User: Which surface of this bacterial SCP2 domain-containing protein does my nanobody cover?

Target: MSELTARDVIMRMPEAFQPDKAQGVNATIQYSLTGEGGGDWYIVIAEGTCSVHEGRAEKADVTLTMDARDFVDIATGKLDAMKAFMSGKLKVSGNMMLATRLTSFFRMG

Starting nanobody: QVQLQESGGGLVQAGGSLRLSCAASGSISSSYYMTWYRQAPGKQREWVATMLSSGTTGYASSVEGRFTLSRDNAKNTVYLQMNSLKPEDTAVYYCNLRQGLEQYWGQGTQVTVSS

In silico complex, binder last:
């Protein structure tokens, strides 16, 4: 029995990207996912496009740090991102205002 | 369709107190959260404190123990009691309401803490 992994979610983010929701956004978002199934990936949003890259970006506008399982739960709607942030499960460094908009850039589901 | 009105900002000496209010009106769902952010000159806007509709609260480490959220459910109003104020607390304080994917912002209220 297989379960959705953090890699599955991250690698599909460009397909879920909504360019009209990210108008004017040029940013690099680092995902530092810990625990089982974790790893480092970063997303580059530039002028209506979104690409995903494995590893650590040289410069990131925002860095999101969390357990890989919590990331999947947030992406699938099982865990509220603000609740995760308030409890310390999601750590945000850098551009907090960009971080609050991230879920709107991508289709859920 | 949601309007937020902040009030209660002003000038206060270090060690003093202020109470900010954020009153929400309009089409407010039963599941929302209200957040205070602040922005000091030359800095990025930062999270201060959040109250969920359930009443659960969370605070930034820089303000925990000094700032307290409370709520008047009948008025859809959240209050931020700011005690033991420091010059580092000087900023424009913004109220934010989030319900689902919708966010609404107030205009901000200035807090100035003199040393």
């Amino acid at each position: 029995m297989s379960e959705l992994t953090a890699r599955d979610v991250i690698m599909r983010m460009p397909e879920a990207f909504q360019p009209d929701k990210a108008q004017g956004v040029n940013a690099t978002i680092q995902y530092s996912l810990t625990g089982e199934g974790g790893g480092d990936w970063y997303i580059v949003i530039a002028e209506g496009t979104c690409s995903v890259h494995e590893g650590r970006a040289e410069k990131a506008d925002v860095t999101l740090t969390m357990d890989a399982r919590d990331f999947v739960d947030i992406a699938t709607g099982k865990l509220d991102a603000m609740k995760a942030f308030m409890s310390g499960k999601l750590k945000v460094s850098g551009n907090m205002m960009l971080a609050t908009r991230l879920t709107s850039f991508f289709r859920m589901g | 369709q949601v309007q937020l009105q902040e009030s209660g900002g002003g000038l206060v000496q270090a060690g003093g107190s202020l109470r900010l209010s954020c009153a929400a009106s309009g089409s407010i769902s039963s599941s929302y959260y209200m957040t205070w952010y602040r922005q000091a000159p030359g800095k990025q806007r930062e999270w201060v404190a959040t109250m969920l509709s359930s009443g659960t609260t969370g605070y930034a480490s820089s303000v925990e123990g000094r700032f307290t959220l409370s709520r008047d459910n009948a008025k859809n109003t959240v209050y931020l009691q700011m005690n033991s104020l420091k010059p580092e607390d000087t900023a424009v304080y913004y109220c934010n309401l989030r319900q689902g994917l919708e966010q609404y912002w107030g205009q901000g209220t200035q807090v100035t803490v003199s040393s």

Advisor: A largely helical, methionine-rich patch. Numbering each chain sequentially, binder Y33, T50 and L52 lie over target D80, M82 and M86. The binder's framework contributes W47 against target F85, and Y37, R45 and W105 around target M97. Binder R98 hydrogen-bonds to target T103 and the T100 backbone. All structures and outcomes here are computed, with no experiment behind them.

User: Assume S31F is introduced in CDR1. Is binding predicted to drop?

Advisor: Yes, sharply. The serine has no stable contact with the target, yet with phenylalanine the binder cannot be placed reliably. The contacts don't explain why. The starting sequence remains the working design.

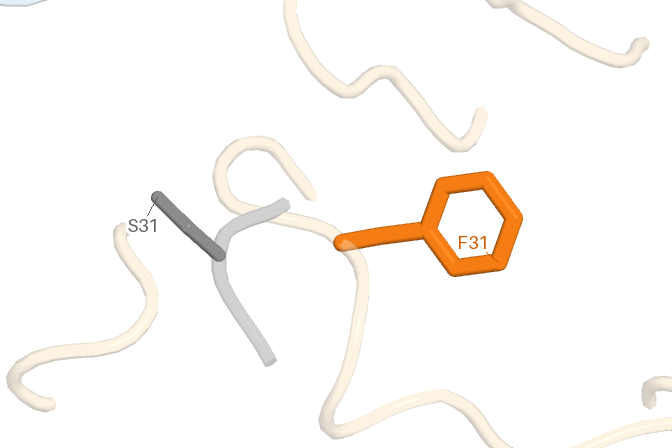
S31F on the earlier pose, with the old side chain gray, the new one orange and no target residue (otherwise blue) close enough to draw. These views use one predicted model apiece and draw its polar contacts as dashes; the discussion ignores those that don't recur across predictions.

User: If T50W, L52V and R98T are the only differences, does predicted binding stay the same?

Advisor: No, it falls steeply, leaving no dependable pose. In CDR2, T50 touches target M82 and M86, and L52 touches M86. In CDR3, threonine is probably too short to reproduce the hydrogen bonds of R98. Any of these substitutions could be responsible, and none is kept.

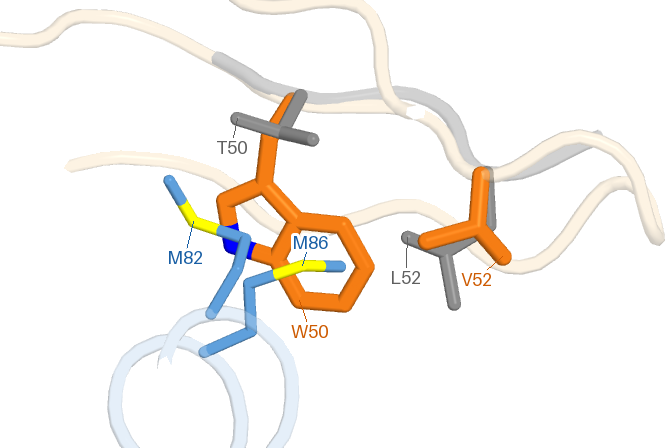
T50W and L52V on the earlier pose, beside target M82 and M86.

User: Is L52S alone worth synthesizing for tighter binding?

Advisor: No, it is predicted to bind far worse, with no clear binding position. Leucine offers target M86 a nonpolar surface that small, polar serine lacks, and this version of the binder may depend on it.

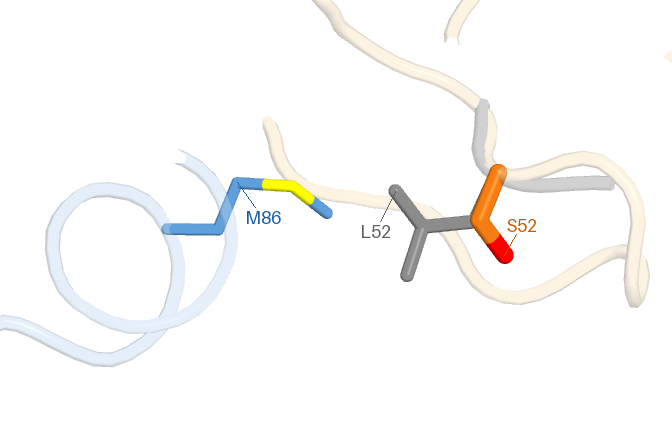
L52S on the earlier pose, beside target M86.

User: True or false: I28L weakens predicted binding.

Advisor: False; it barely shifts. Neither isomer makes a lasting target contact from this CDR1 position, so I28 stays.

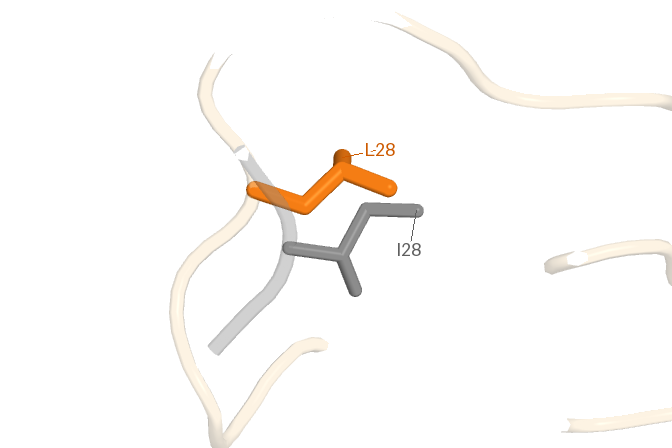
I28L, with no target residue close enough to draw.

User: What is the net effect of T56Y, G58P and Q103E together?

Advisor: A large predicted loss, and the pose becomes uncertain. T56 and G58 in CDR2 only graze target M86, while Q103 in CDR3 brushes target T100. Tyrosine adds bulk, proline restricts the backbone and glutamate adds charge, but this step cannot separate their effects. The working design is unchanged.

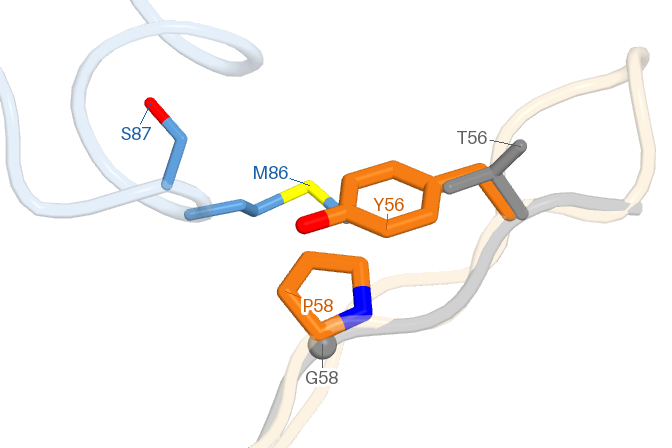
T56Y and G58P on the earlier pose, near target M86 and S87.

User: Assume S54D goes into CDR2. Is binding predicted to drop?

Advisor: No, it is predicted to rise. Serine has no regular partner, whereas aspartate forms a salt bridge with target K83. Pairing opposite charges beside the methionine patch plausibly explains the gain. The S54D variant becomes the working design.

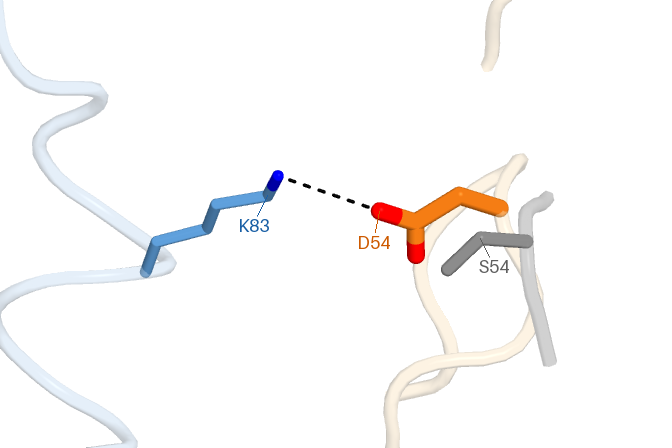
S54D beside target K83.

User: If L101Y is the only difference from that design, does predicted binding stay the same?

Advisor: Yes, roughly. This CDR3 leucine rests against target S104, and the larger tyrosine also reaches target M108. The extra contact brings no clear benefit, so L101 stays.

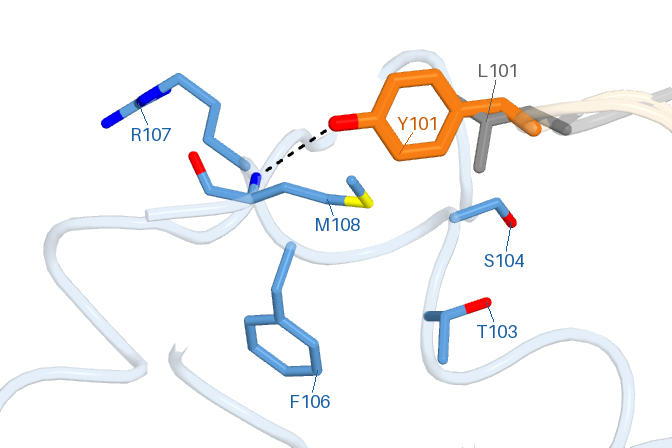
L101Y near target T103, S104, F106, R107 and M108.

User: Is Y33P worth making?

Advisor: No, it is predicted to bind worse. In the working design, this CDR1 tyrosine hydrogen-bonds to target D80 and lies against D80 and M82. Proline has neither the reach nor a hydrogen-bond donor, and it loses those contacts, which likely accounts for the decline.

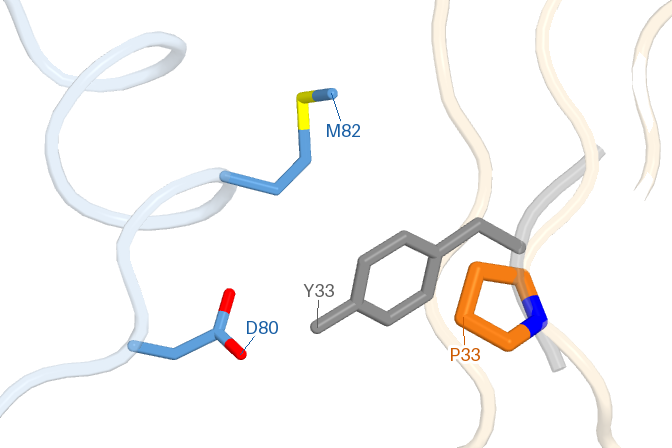
Y33P beside target D80 and M82.

User: True or false: L52V by itself weakens predicted binding.

Advisor: False; it is about level. Leucine now touches target K83 and M86, and the shorter valine holds only M86. Meanwhile binder Y33 picks up K83 and binder T50 loses target M82. A smaller nonpolar residue seems tolerable here, but without a gain, L52 stays.

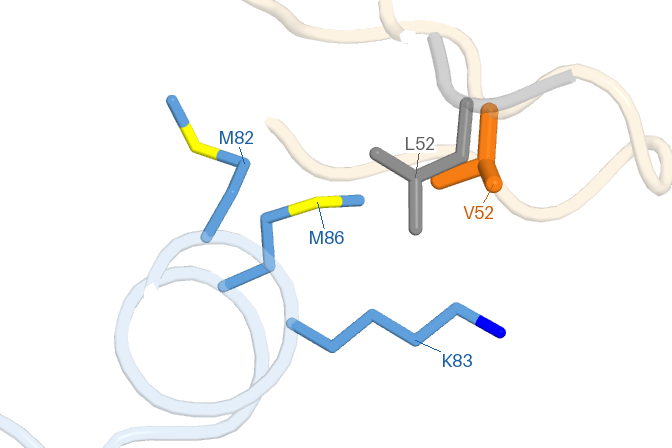
L52V near target M82, K83 and M86.

User: What is the net effect of Y33H, L52I and G58V?

Advisor: A heavy predicted loss, with no trustworthy pose. The substitutions alter the binder's partner for target D80, reshape the side chain on target K83 and M86, and replace a flexible glycine near M86 with a branched residue. The blame cannot be assigned, and the set is dropped.

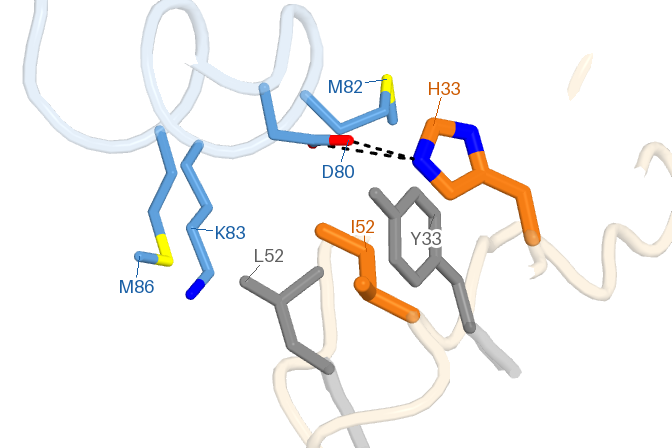
L52I and Y33H near target D80, M82, K83 and M86.

User: Assume T57Y is introduced. Is binding predicted to drop?

Advisor: No, it is predicted to hold steady. Either residue at this CDR2 position only skims target M86. Binder T56 gains contact with target K83 while binder L52 loses M86, perhaps an even trade. T57 stays.

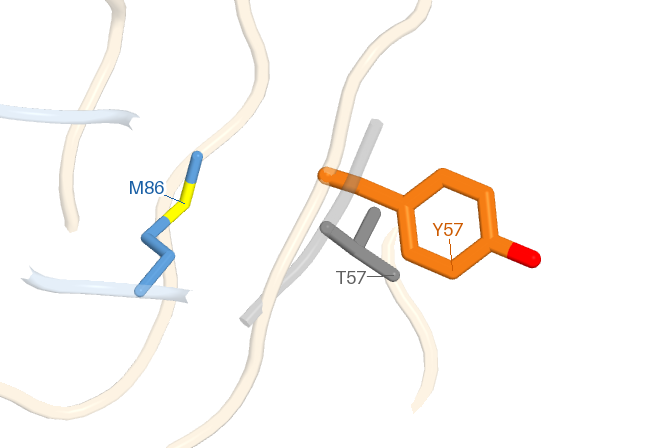
T57Y near target M86.

User: If Y33H is the only difference, does predicted binding stay the same?

Advisor: No, it increases. Like tyrosine, histidine hydrogen-bonds to target D80 and sits against D80 and M82. Elsewhere, binder L101 gains contact with target M108. The smaller ring may let the binder settle better, though the unchanged local contacts don't establish that. This also suggests that histidine alone was not the trouble in its earlier combination. Y33H joins S54D in the working design.

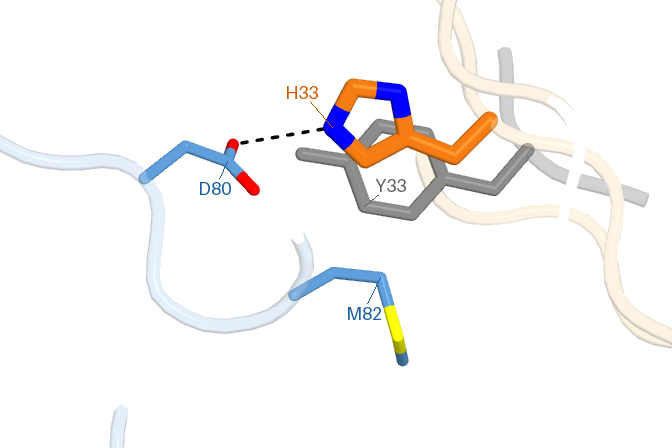
Y33H beside target D80 and M82.

User: Is G55D worth synthesizing?

Advisor: Probably not; predicted binding looks unchanged. Neither glycine nor aspartate engages the target from here, even next door to binder D54. Negative charge in CDR2 apparently helps only where it meets a partner, so G55 stays.

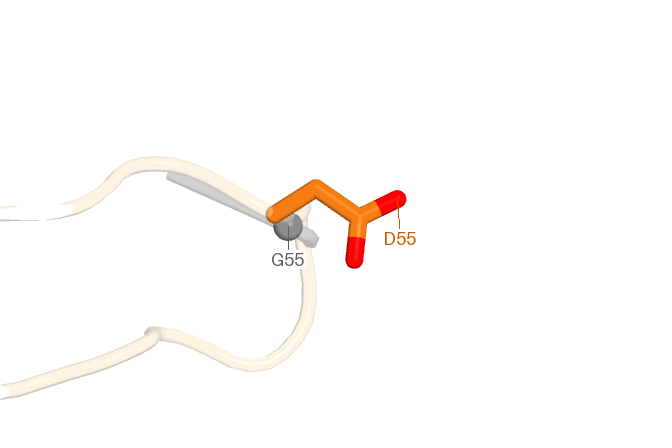
G55D, with no target residue close enough to draw.

User: True or false: T35V, L52H and G58A together weaken predicted binding.

Advisor: True, greatly, and no convincing pose emerges. Binder T35 in CDR1 is at the fringe of target M82, and G58 at the fringe of M86. L52 now contacts target M82, K83 and M86, where a polar ring might fit poorly. However, both rejected combinations before this one also replace G58, so the cause stays open. None is carried forward.

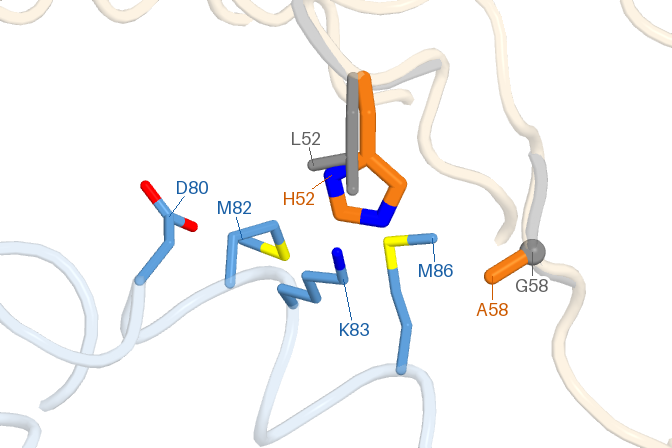
L52H and G58A on the earlier pose, near target D80, M82, K83 and M86.

User: What is the net effect of H33F, L52F and T56S?

Advisor: A large predicted loss, again without a reliable pose. Phenylalanine cannot make the hydrogen bond that H33 gives target D80, and another ring at binder position 52 could crowd the methionines. T56S trims a marginal contact with target M86. No substitution is isolated, and the working design stands.

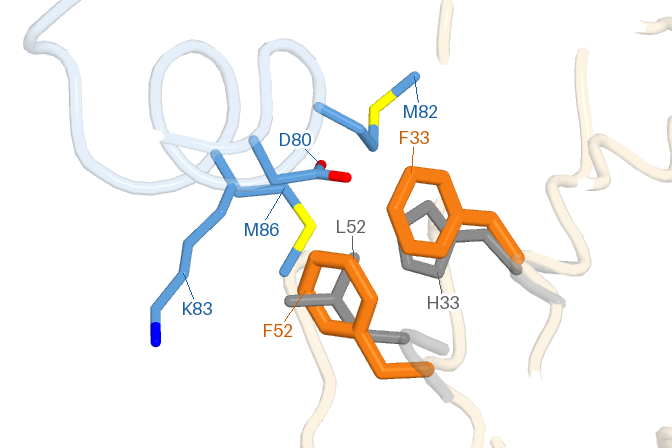
L52F and H33F on the earlier pose, near target D80, M82, K83 and M86.

User: Assume S31F, L52S and L101D are introduced together. Is binding predicted to drop?

Advisor: No, it is predicted to rise, and they are all kept. F31 lies against target D80 and K83, where serine had no lasting contact. S52 gives up leucine's packing on target M82, K83 and M86, only brushing the latter pair. D101 loses target M108 and lightly touches S104. Elsewhere, binder H33 gains contact with K83, T56 hydrogen-bonds to K83, and R98 regains its hydrogen bond to target T103.

S31F and L52S each fare very badly alone in the starting sequence. Here they have each other, plus H33, D54 and D101, so context evidently matters. Serine may leave room for the binder to close around target K83, but no single substitution can take the credit.

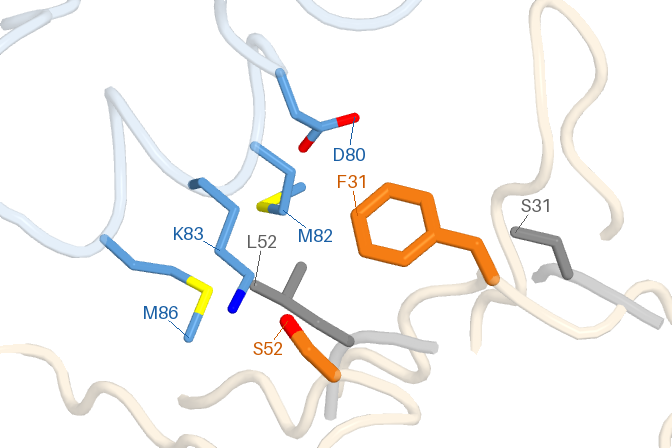
L52S and S31F near target D80, M82, K83 and M86.

User: Which design comes out best overall?

Advisor: The one carrying S31F, Y33H, L52S, S54D and L101D. It has a confidently modelled interface and is predicted to bind far better than the start.

Final nanobody: QVQLQESGGGLVQAGGSLRLSCAASGSISSFYHMTWYRQAPGKQREWVATMSSDGTTGYASSVEGRFTLSRDNAKNTVYLQMNSLKPEDTAVYYCNLRQGDEQYWGQGTQVTVSS

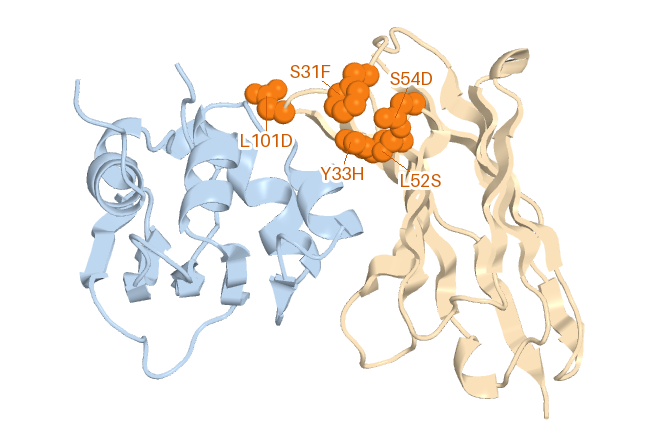
The final complex, with the target pale blue, the binder pale orange and the side chains that differ from the start as orange spheres.

User: What does this target want from a binder?

Advisor: The predictions favor polar partners around a nonpolar core. Target D80 suits a hydrogen-bonding ring at binder position 33, preferably histidine, which also covers target M82. Target K83 suits an aspartate at binder position 54, and in the best design it also meets the F31 ring and a hydrogen bond from T56.

In that design, binder T50 covers target M82 and M86. The framework supplies large side chains: W47 on target F85, Y37 on M96 and T100, and R45 and W105 on M97. Binder R98 hydrogen-bonds to target T103 and the T100 backbone, and binder Q103 to T100. None of these binder residues is varied alone, so their roles are inferred from contacts.

The predictions argue against proline at binder position 33 and against introducing F31 or S52 alone into the starting sequence. Replacing G58 or putting a ring at position 52 also deserves caution, although that evidence comes only from combinations. The single substitutions tried at binder positions 28, 55, 57 and 101 offer little. What the models favor most is engaging target K83 while keeping D80 paired and the methionine patch covered.